The starting design was a 73-residue helical minibinder set against an Fe-S metabolism associated domain-containing protein from a marine metagenome.

Target sequence: MDMARESTGLKENEQTEQNKIYGCTSQAWVVAKLAKDGTYQFRTDSDALIVKGLLNVLERIFNGHSSTEIRSVNGKTVLDSIGLDGSISNQRTNGFASAIQKIQQIAV

Starting design: PNSEEEERRLAPRAISRLEEMMRKLDANPKVSEDEKRMVREAFELGKAMPDPQDAQFLFAAAAALIHFIKAKQ

Here is the predicted structure of the unmutated complex.
């Protein structure tokens, strides 16, 4: 048991279909805990190291926010704001949008 | 298919738009230094990624953080 030297990941019983982020080419998952102050703490994982690292960045961005704040972000609007609109389809922008949608589904 | 060519065009555009958004963020006194630093870190990670699709993900993450910060105002 050596969690101090690795990025936090999900246990096997957390890598379930309910926690899965669909729309990624790799398997990816997200779980959440609601803190007593009303903010969420997400943990993410993937079977691909690059995807795991990318999700880790998203995890840090969304952590510490309330459901209202998390739901205020529109993935399509975000992509449009930097010129990655829906007319351009690729694995990473689709995975980005899918991850945000899943996080928002969790943060009711 | 032109998918690779389209993807190569995206990084300079995303960088330029993010730089403008970050300039406005930096000028806003209601934004904390921690928030500004997180945006910068995601942006710099994106610029350092050798795979342009990975870079696009990180640029989108930086933009999402900026949208979060704006929504709190």
């Amino acid at each position: 048991m050596d969690m101090a030297r690795e990025s936090t990941g999900l246990k096997e019983n957390e890598q379930t279909e309910q926690n899965k982020i669909y729309g990624c080419t790799s398997q990816a998952w997200v779980v959440a805990k609601l803190a007593k102050d009303g903010t969420y703490q997400f943990r993410t994982d993937s079977d691909a190291l690059i995807v795991k690292g990318l999700l880790n960045v998203l995890e840090r961005i969304f952590n510490g926010h309330s459901s209202t704040e998390i739901r205020s972000v529109n993935g399509k609007t975000v992509l449009d704001s930097i010129g990655l609109d829906g007319s351009i389809s690729n694995q990473r922008t689709n995975g980005f949008a899918s991850a945000i949608q899943k996080i928002q589904q969790i943060a009711v | 298919p032109n998918s690779e060519e389209e993807e190569r065009r995206l990084a300079p555009r995303a960088i330029s738009r993010l730089e403008e958004m970050m300039r406005k963020l930096d000028a806003n006194p209601k934004v904390s230094e921690d928030e500004k630093r997180m945006v910068r870190e995601a942006f710099e990670l994106g610029k350092a990624m050798p795979d342009p699709q990975d870079a696009q993900f990180l640029f989108a993450a930086a933009a999402a953080l900026i949208h979060f910060i704006k929504a709190k105002q």

The binder's third helix lay along a hydrophobic surface formed by target Leu54, Val57, Leu58, Ile61, Val78 and Phe96. Its first helix covered target Ile82 to Leu84, while binder Glu41 and Asp54 made salt bridges with target Arg60 and Arg92, respectively. Nothing was measured in the lab; all structures and effects were computed. Each variant was built on, and compared with, the best design so far, called the template.

## Variant 1: position 57

The change p.Phe57Met replaced a ring that rested on target Leu54, Leu58, Arg92 and Phe96. One would expect this variant to bind more weakly than the template. Methionine reached target Ile50 and Val51 but left Leu58 and Phe96. Hydrogen bonds to target Gly83 and Asn90 also disappeared, perhaps outweighing the gains.

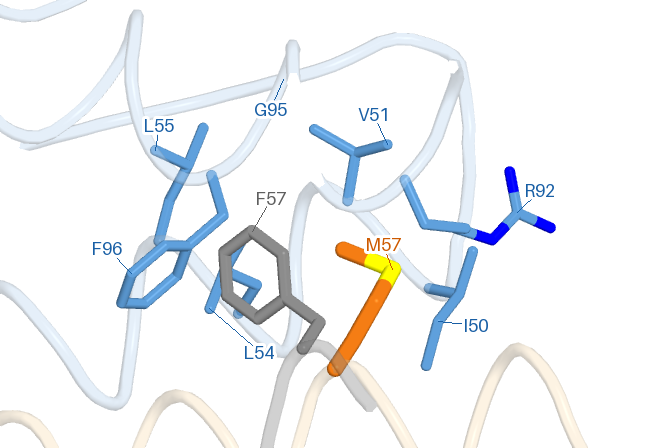
Binder p.Phe57Met near target Ile50, Leu54 and Phe96, with the old side chain gray, the new one orange and target residues blue. Here and below, any dashes link polar atoms that lie close in one sampled model; the text goes by what most predictions agree on, which may be fewer bonds.

## Variant 2: position 61

In p.Ala61Tyr, the original alanine only grazed target Val57, Leu58, Ile61 and Phe96. The change was predicted to make binding far worse. Tyrosine packed against target Val57 and Ile61, but neighbouring binder residues lost contacts, suggesting that the ring was too bulky.

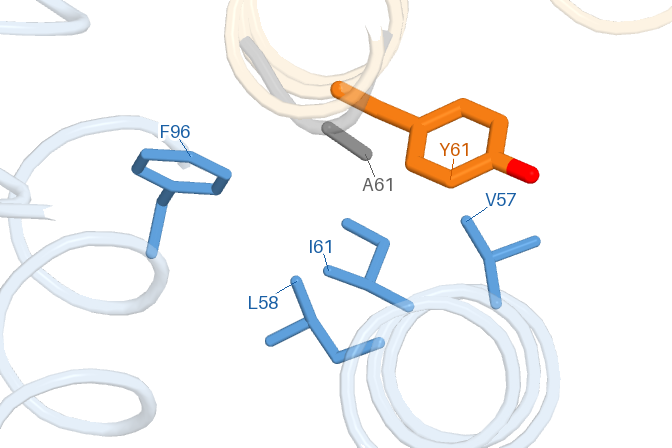
Binder p.Ala61Tyr among target Val57, Leu58, Ile61 and Phe96.

## Variant 3: positions 59 and 61

The pair p.Phe59Met/p.Ala61Asp altered the same alanine and a phenylalanine that brushed target Ile82. The predicted affinity roughly equalled the template's, and the template stayed. Met59 remained marginal and Asp61 leaned on target Val57. A charge on this greasy surface would usually be costly, though aspartate's shortness may have helped.

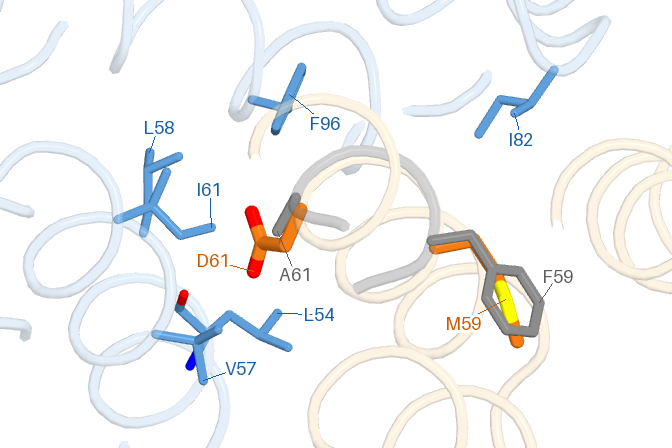
Binder p.Phe59Met/p.Ala61Asp near target Val57, Ile61 and Ile82.

## Variant 4: position 18

Binder Leu18 packed against target Ile82 before p.Leu18Tyr. By the model's reckoning, the variant was a weaker binder. Tyrosine found no lasting contact, the binder shifted, and its first helix lost contacts with target Ile82, Gly83 and Leu84. The ring probably did not fit leucine's space.

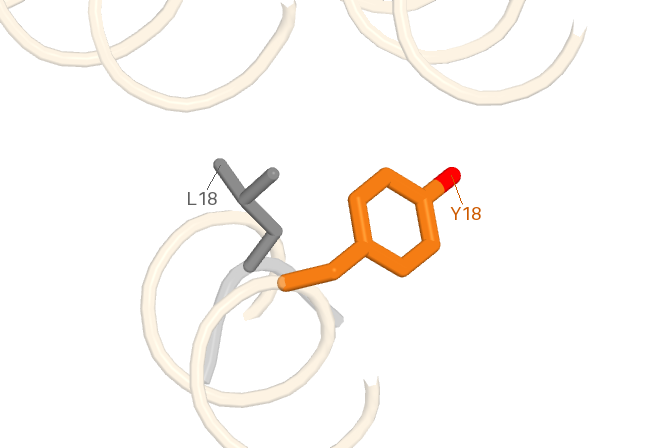
Binder p.Leu18Tyr, with the old binder laid onto the new pose and no target residue close enough to draw.

## Variant 5: position 18

The change p.Leu18Phe put a different ring in place of the leucine on target Ile82. The complex was predicted to form less readily. Phenylalanine scarcely reached that isoleucine, and binder Arg13 lost its hydrogen bond to the target backbone. Since both rings fared poorly, shape seemed to matter more than tyrosine's hydroxyl.

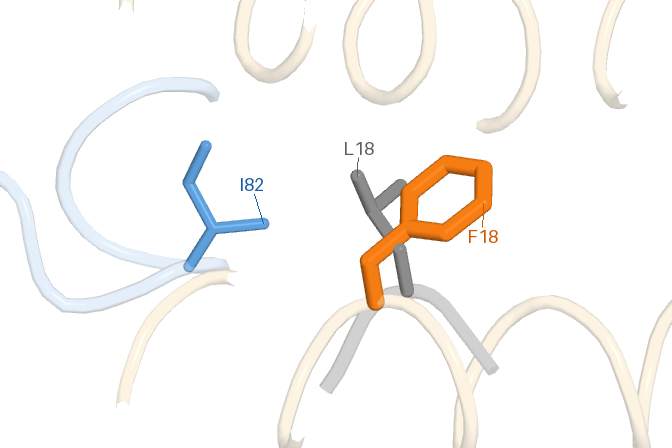
Binder p.Leu18Phe beside target Ile82.

## Variant 6: positions 49 and 65

In p.Met49Gln/p.Leu65Ala, the loop methionine had no stable target contact and the leucine lay on target Ile61. One would expect tighter binding from this variant, which became the template. Ala65 still touched target Ile61, while binder Gln49, Phe57 and Leu58 all gained target Ile50, at the expense of some older packing. A smaller residue at 65 may have let the helix resettle, but neither change was tested alone.

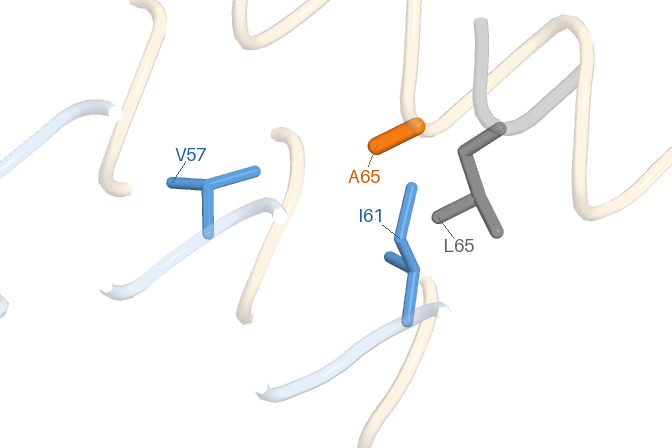
Binder p.Leu65Ala near target Val57 and Ile61.

## Variant 7: positions 41 and 61

The pair p.Glu41Val/p.Ala61Met replaced the salt-bridge partner of target Arg60 and an alanine now resting on target Leu54 and Val57. The modelled binding was much worse. Val41 hardly touched the arginine. Met61 reached target Leu58, Ile61 and Phe96, but binder Gln49 and Phe57 left target Ile50. Lost charge pairing, crowding or both could have been responsible.

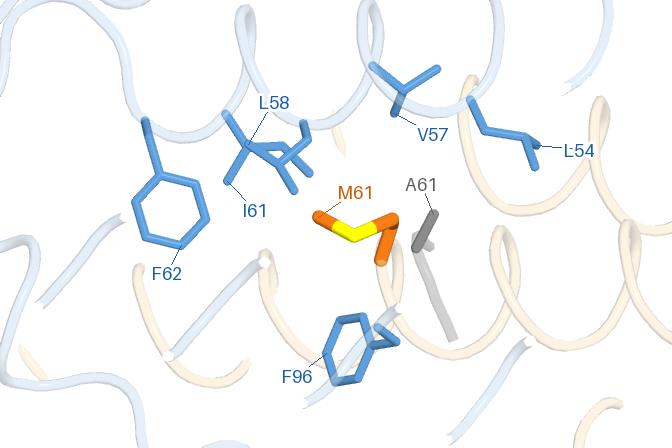
Binder p.Ala61Met among target Leu54, Val57, Leu58, Ile61 and Phe96.

## Variant 8: positions 57 and 61

Before p.Phe57Tyr/p.Ala61Val, the phenylalanine touched target Ile50, Val51, Leu54, Arg92, Gly95 and Phe96, and the alanine touched target Leu54 and Val57. The computed affinity trailed the template's. Tyr57 hydrogen-bonded to the backbone of target Arg92 but gave up Ile50 and Val51, while Val61 added target Leu58 and Phe96. Either the buried hydroxyl or the added bulk may have hurt.

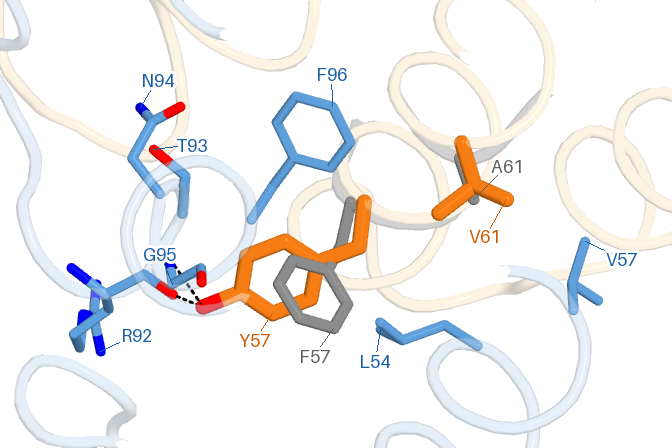
Binder p.Phe57Tyr/p.Ala61Val near target Leu54, Val57, Arg92 and Phe96.

## Variant 9: position 6

The change p.Glu6Thr affected a glutamate with no persistent target contact. The model reckoned the variant about as good a binder as the template, which was retained. Threonine made no lasting contact either, as expected outside the interface.

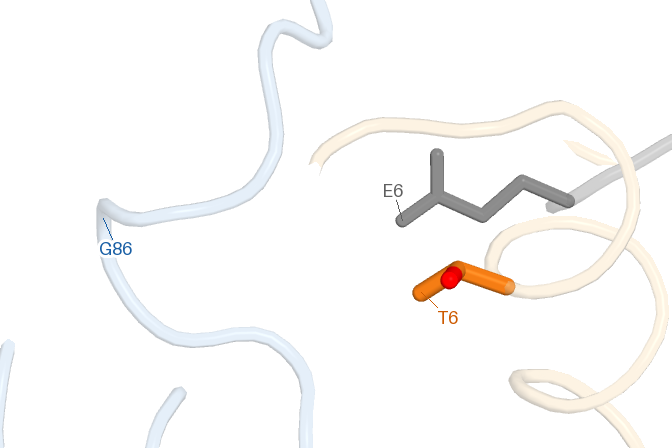
Binder p.Glu6Thr near target Gly86.

## Variant 10: positions 18 and 67

In p.Leu18Glu/p.His67Phe, the leucine had covered target Ile82, while the histidine packed on target Val78 and hydrogen-bonded to Ser81. The complex was predicted to form far less readily. Neither replacement held a contact, and the binder moved, loosening its first helix's hold. Removing a hydrophobic and a polar anchor together probably unseated it.

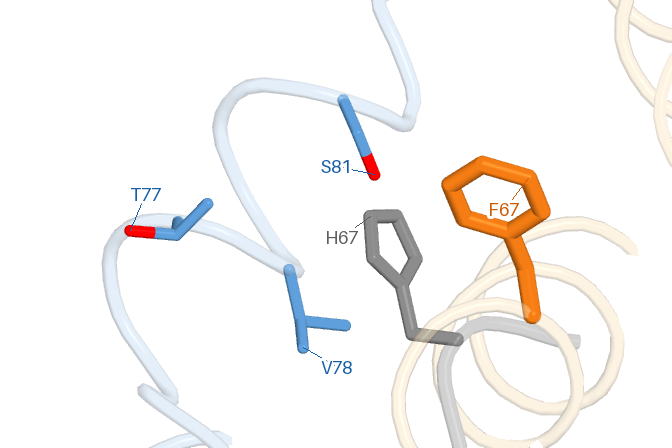
Binder p.His67Phe near target Thr77, Val78 and Ser81.

## Variant 11: positions 60 and 64

The pair p.Ala60Val/p.Ala64Ser altered two alanines facing target Phe96, the second also touching Val78. One would expect weaker binding than with the template. Val60 added target Leu79, but Ser64 only skimmed its hydrophobic neighbours. A hydroxyl may have been unwelcome there, though valine's bulk could also have contributed.

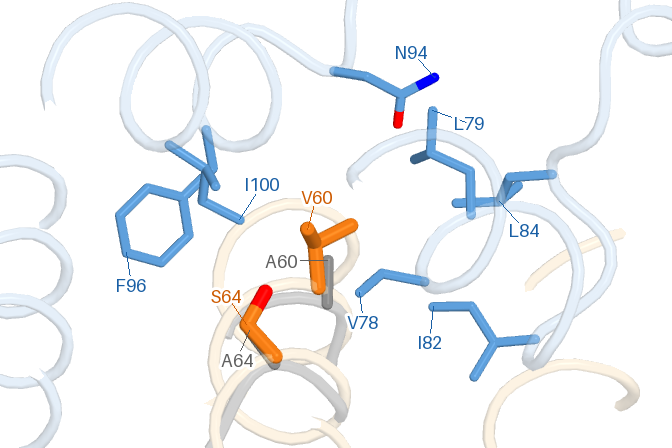
Binder p.Ala60Val/p.Ala64Ser near target Val78, Leu79 and Phe96.

## Variant 12: position 57

The change p.Phe57Met recurred, now replacing a ring that spanned target Ile50, Val51, Leu54, Arg92, Gly95 and Phe96. It was predicted to improve binding and entered the template. Methionine kept all those contacts except Phe96, and this time no hydrogen bonds were lost elsewhere. Its flexible chain may have suited the seating produced by binder Gln49 and Ala65, the only sequence differences from variant 1.

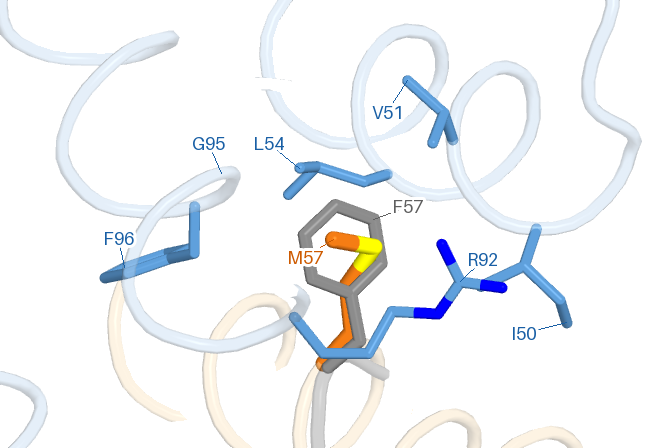
Binder p.Phe57Met among target Ile50, Val51, Leu54, Arg92 and Phe96.

## Variant 13: positions 12 and 35

Neither residue replaced in p.Pro12Ala/p.Glu35Gln had a steady target contact. The predicted affinity exceeded the template's, so both changes were carried forward. The new residues also stayed clear of the target, although binder Ala42, Leu58 and Ala65 gained packing and Arg17 lost a hydrogen bond. Removing a proline might have steadied the first helix, but the contacts gave no direct explanation.

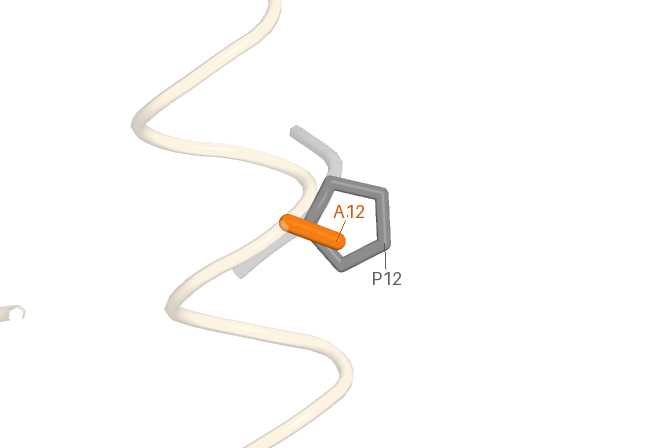
Binder p.Pro12Ala, with no target residue close enough to draw.

## Variant 14: positions 17 and 54

Before p.Arg17Thr/p.Asp54Phe, the arginine lay on target Ile82, and the aspartate touched target Ile50 and paired with Arg92. By the model's reckoning, this was a weaker binder. Both replacements kept the packing, but the salt bridge vanished, along with hydrogen bonds from binder Glu7 and Arg13. These polar losses were a plausible cause.

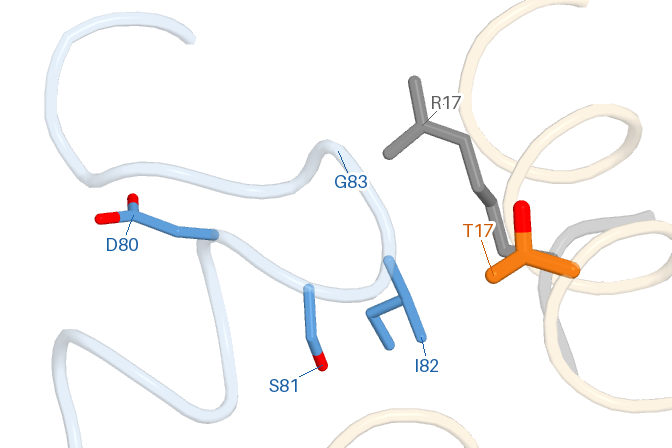
Binder p.Arg17Thr near target Asp80, Ser81, Ile82 and Gly83.

## Variant 15: positions 61 and 72

In p.Ala61Leu/p.Lys72Glu, the alanine had touched target Val57, while the lysine lay against target His65 and formed a salt bridge with Glu69. The complex was expected to form much less readily. Leu61 reached further across the hydrophobic surface, but binder Glu7, Ala42 and Gln49 lost contacts. Glu72 hydrogen-bonded to target His65 and forfeited the salt bridge. Crowding and charge reversal were both suspects.

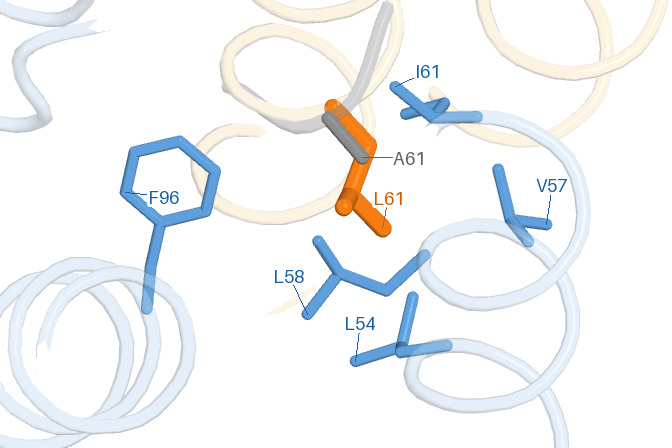
Binder p.Ala61Leu among target Leu54, Val57, Leu58, Ile61 and Phe96.

## Variant 16: positions 61 and 72

The pair p.Ala61Leu/p.Lys72Arg replaced the same alanine on target Val57 and lysine beside target His65 and Glu69. One would expect far weaker binding than with the template. Arg72 touched target Glu69 without a salt bridge, and binder Glu7, Ala42 and Gln49 again lost contacts. Keeping the positive charge brought no rescue, which pointed toward the shared leucine without isolating it.

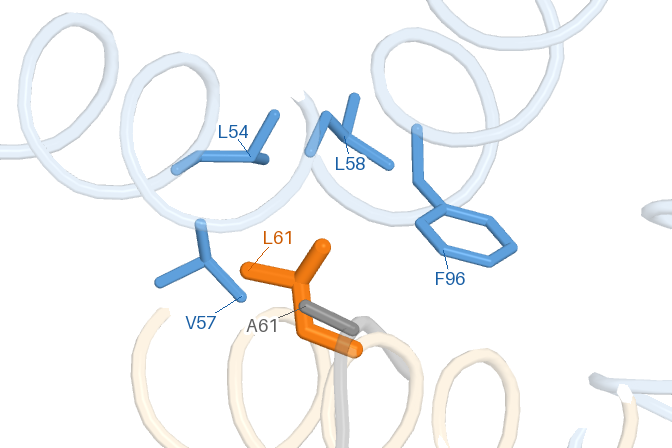
Binder p.Ala61Leu near target Leu54, Val57, Leu58 and Phe96.

## Variant 17: position 10

Binder Leu10 sat against target Leu84 and Ile88 before p.Leu10Glu. The change made the modelled binding worse. Glutamate kept only target Leu84, and binder Glu7 lost its hydrogen bond to target Asn90. A carboxylate was probably a poor cover for this hydrophobic loop.

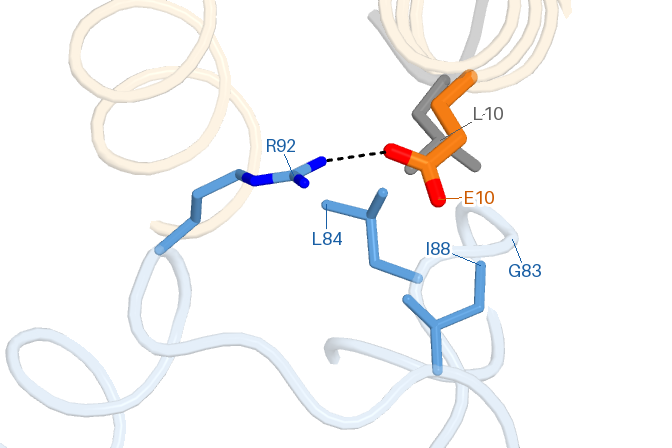
Binder p.Leu10Glu near target Leu84 and Ile88.

## Variant 18: positions 53 and 58

In p.Gln53Ala/p.Leu58Met, the glutamine had touched target Asn90 and Arg92, and the leucine target Ile50 and Leu54. The predicted affinity about matched the template's, and neither change was kept. Ala53 lost target Asn90 while Met58 added target Gly53, so small losses and gains may have cancelled.

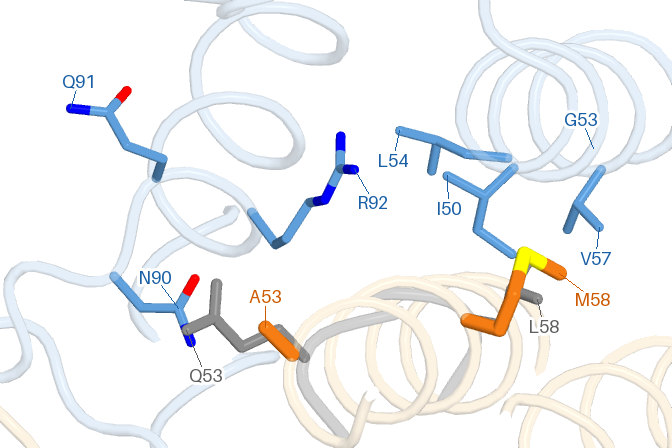
Binder p.Gln53Ala/p.Leu58Met near target Ile50, Gly53, Leu54, Asn90 and Arg92.

## What the target wanted

The best design was variant 13, carrying p.Pro12Ala/p.Glu35Gln/p.Met49Gln/p.Phe57Met/p.Leu65Ala. It had a confidently modelled interface and was predicted to bind far better than the start.

Final design: PNSEEEERRLAARAISRLEEMMRKLDANPKVSEDQKRMVREAFELGKAQPDPQDAQMLFAAAAAAIHFIKAKQ

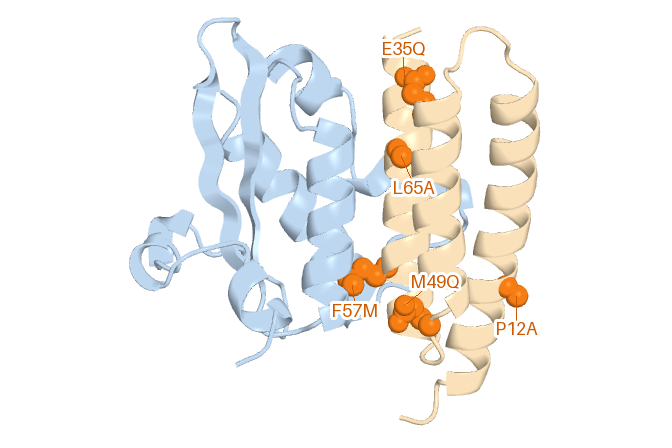
The final complex, with the target pale blue, the binder pale orange and side chains that differ from the start as orange spheres.

The predictions favored small residues where the third helix crossed the target's hydrophobic surface, with alanine at binder positions 60, 61, 64 and 65. They favored leucine at binder 10 and 18 against the target's Ile82 to Ile88 stretch. Methionine at binder 57, facing target Ile50, Leu54 and Arg92, was preferred only once binder Gln49 and Ala65 were present.

Around this core, the best model kept binder Glu41, Asp54 and Lys72 paired with target Arg60, Arg92 and Glu69, and binder His67 bonded to target Ser81. Variants removing these links fared worse, though always with a second change. The predictions argued against rings at binder 18, an acid at 10 and, most consistently, large side chains at 61, where extra local packing came with lost contacts elsewhere.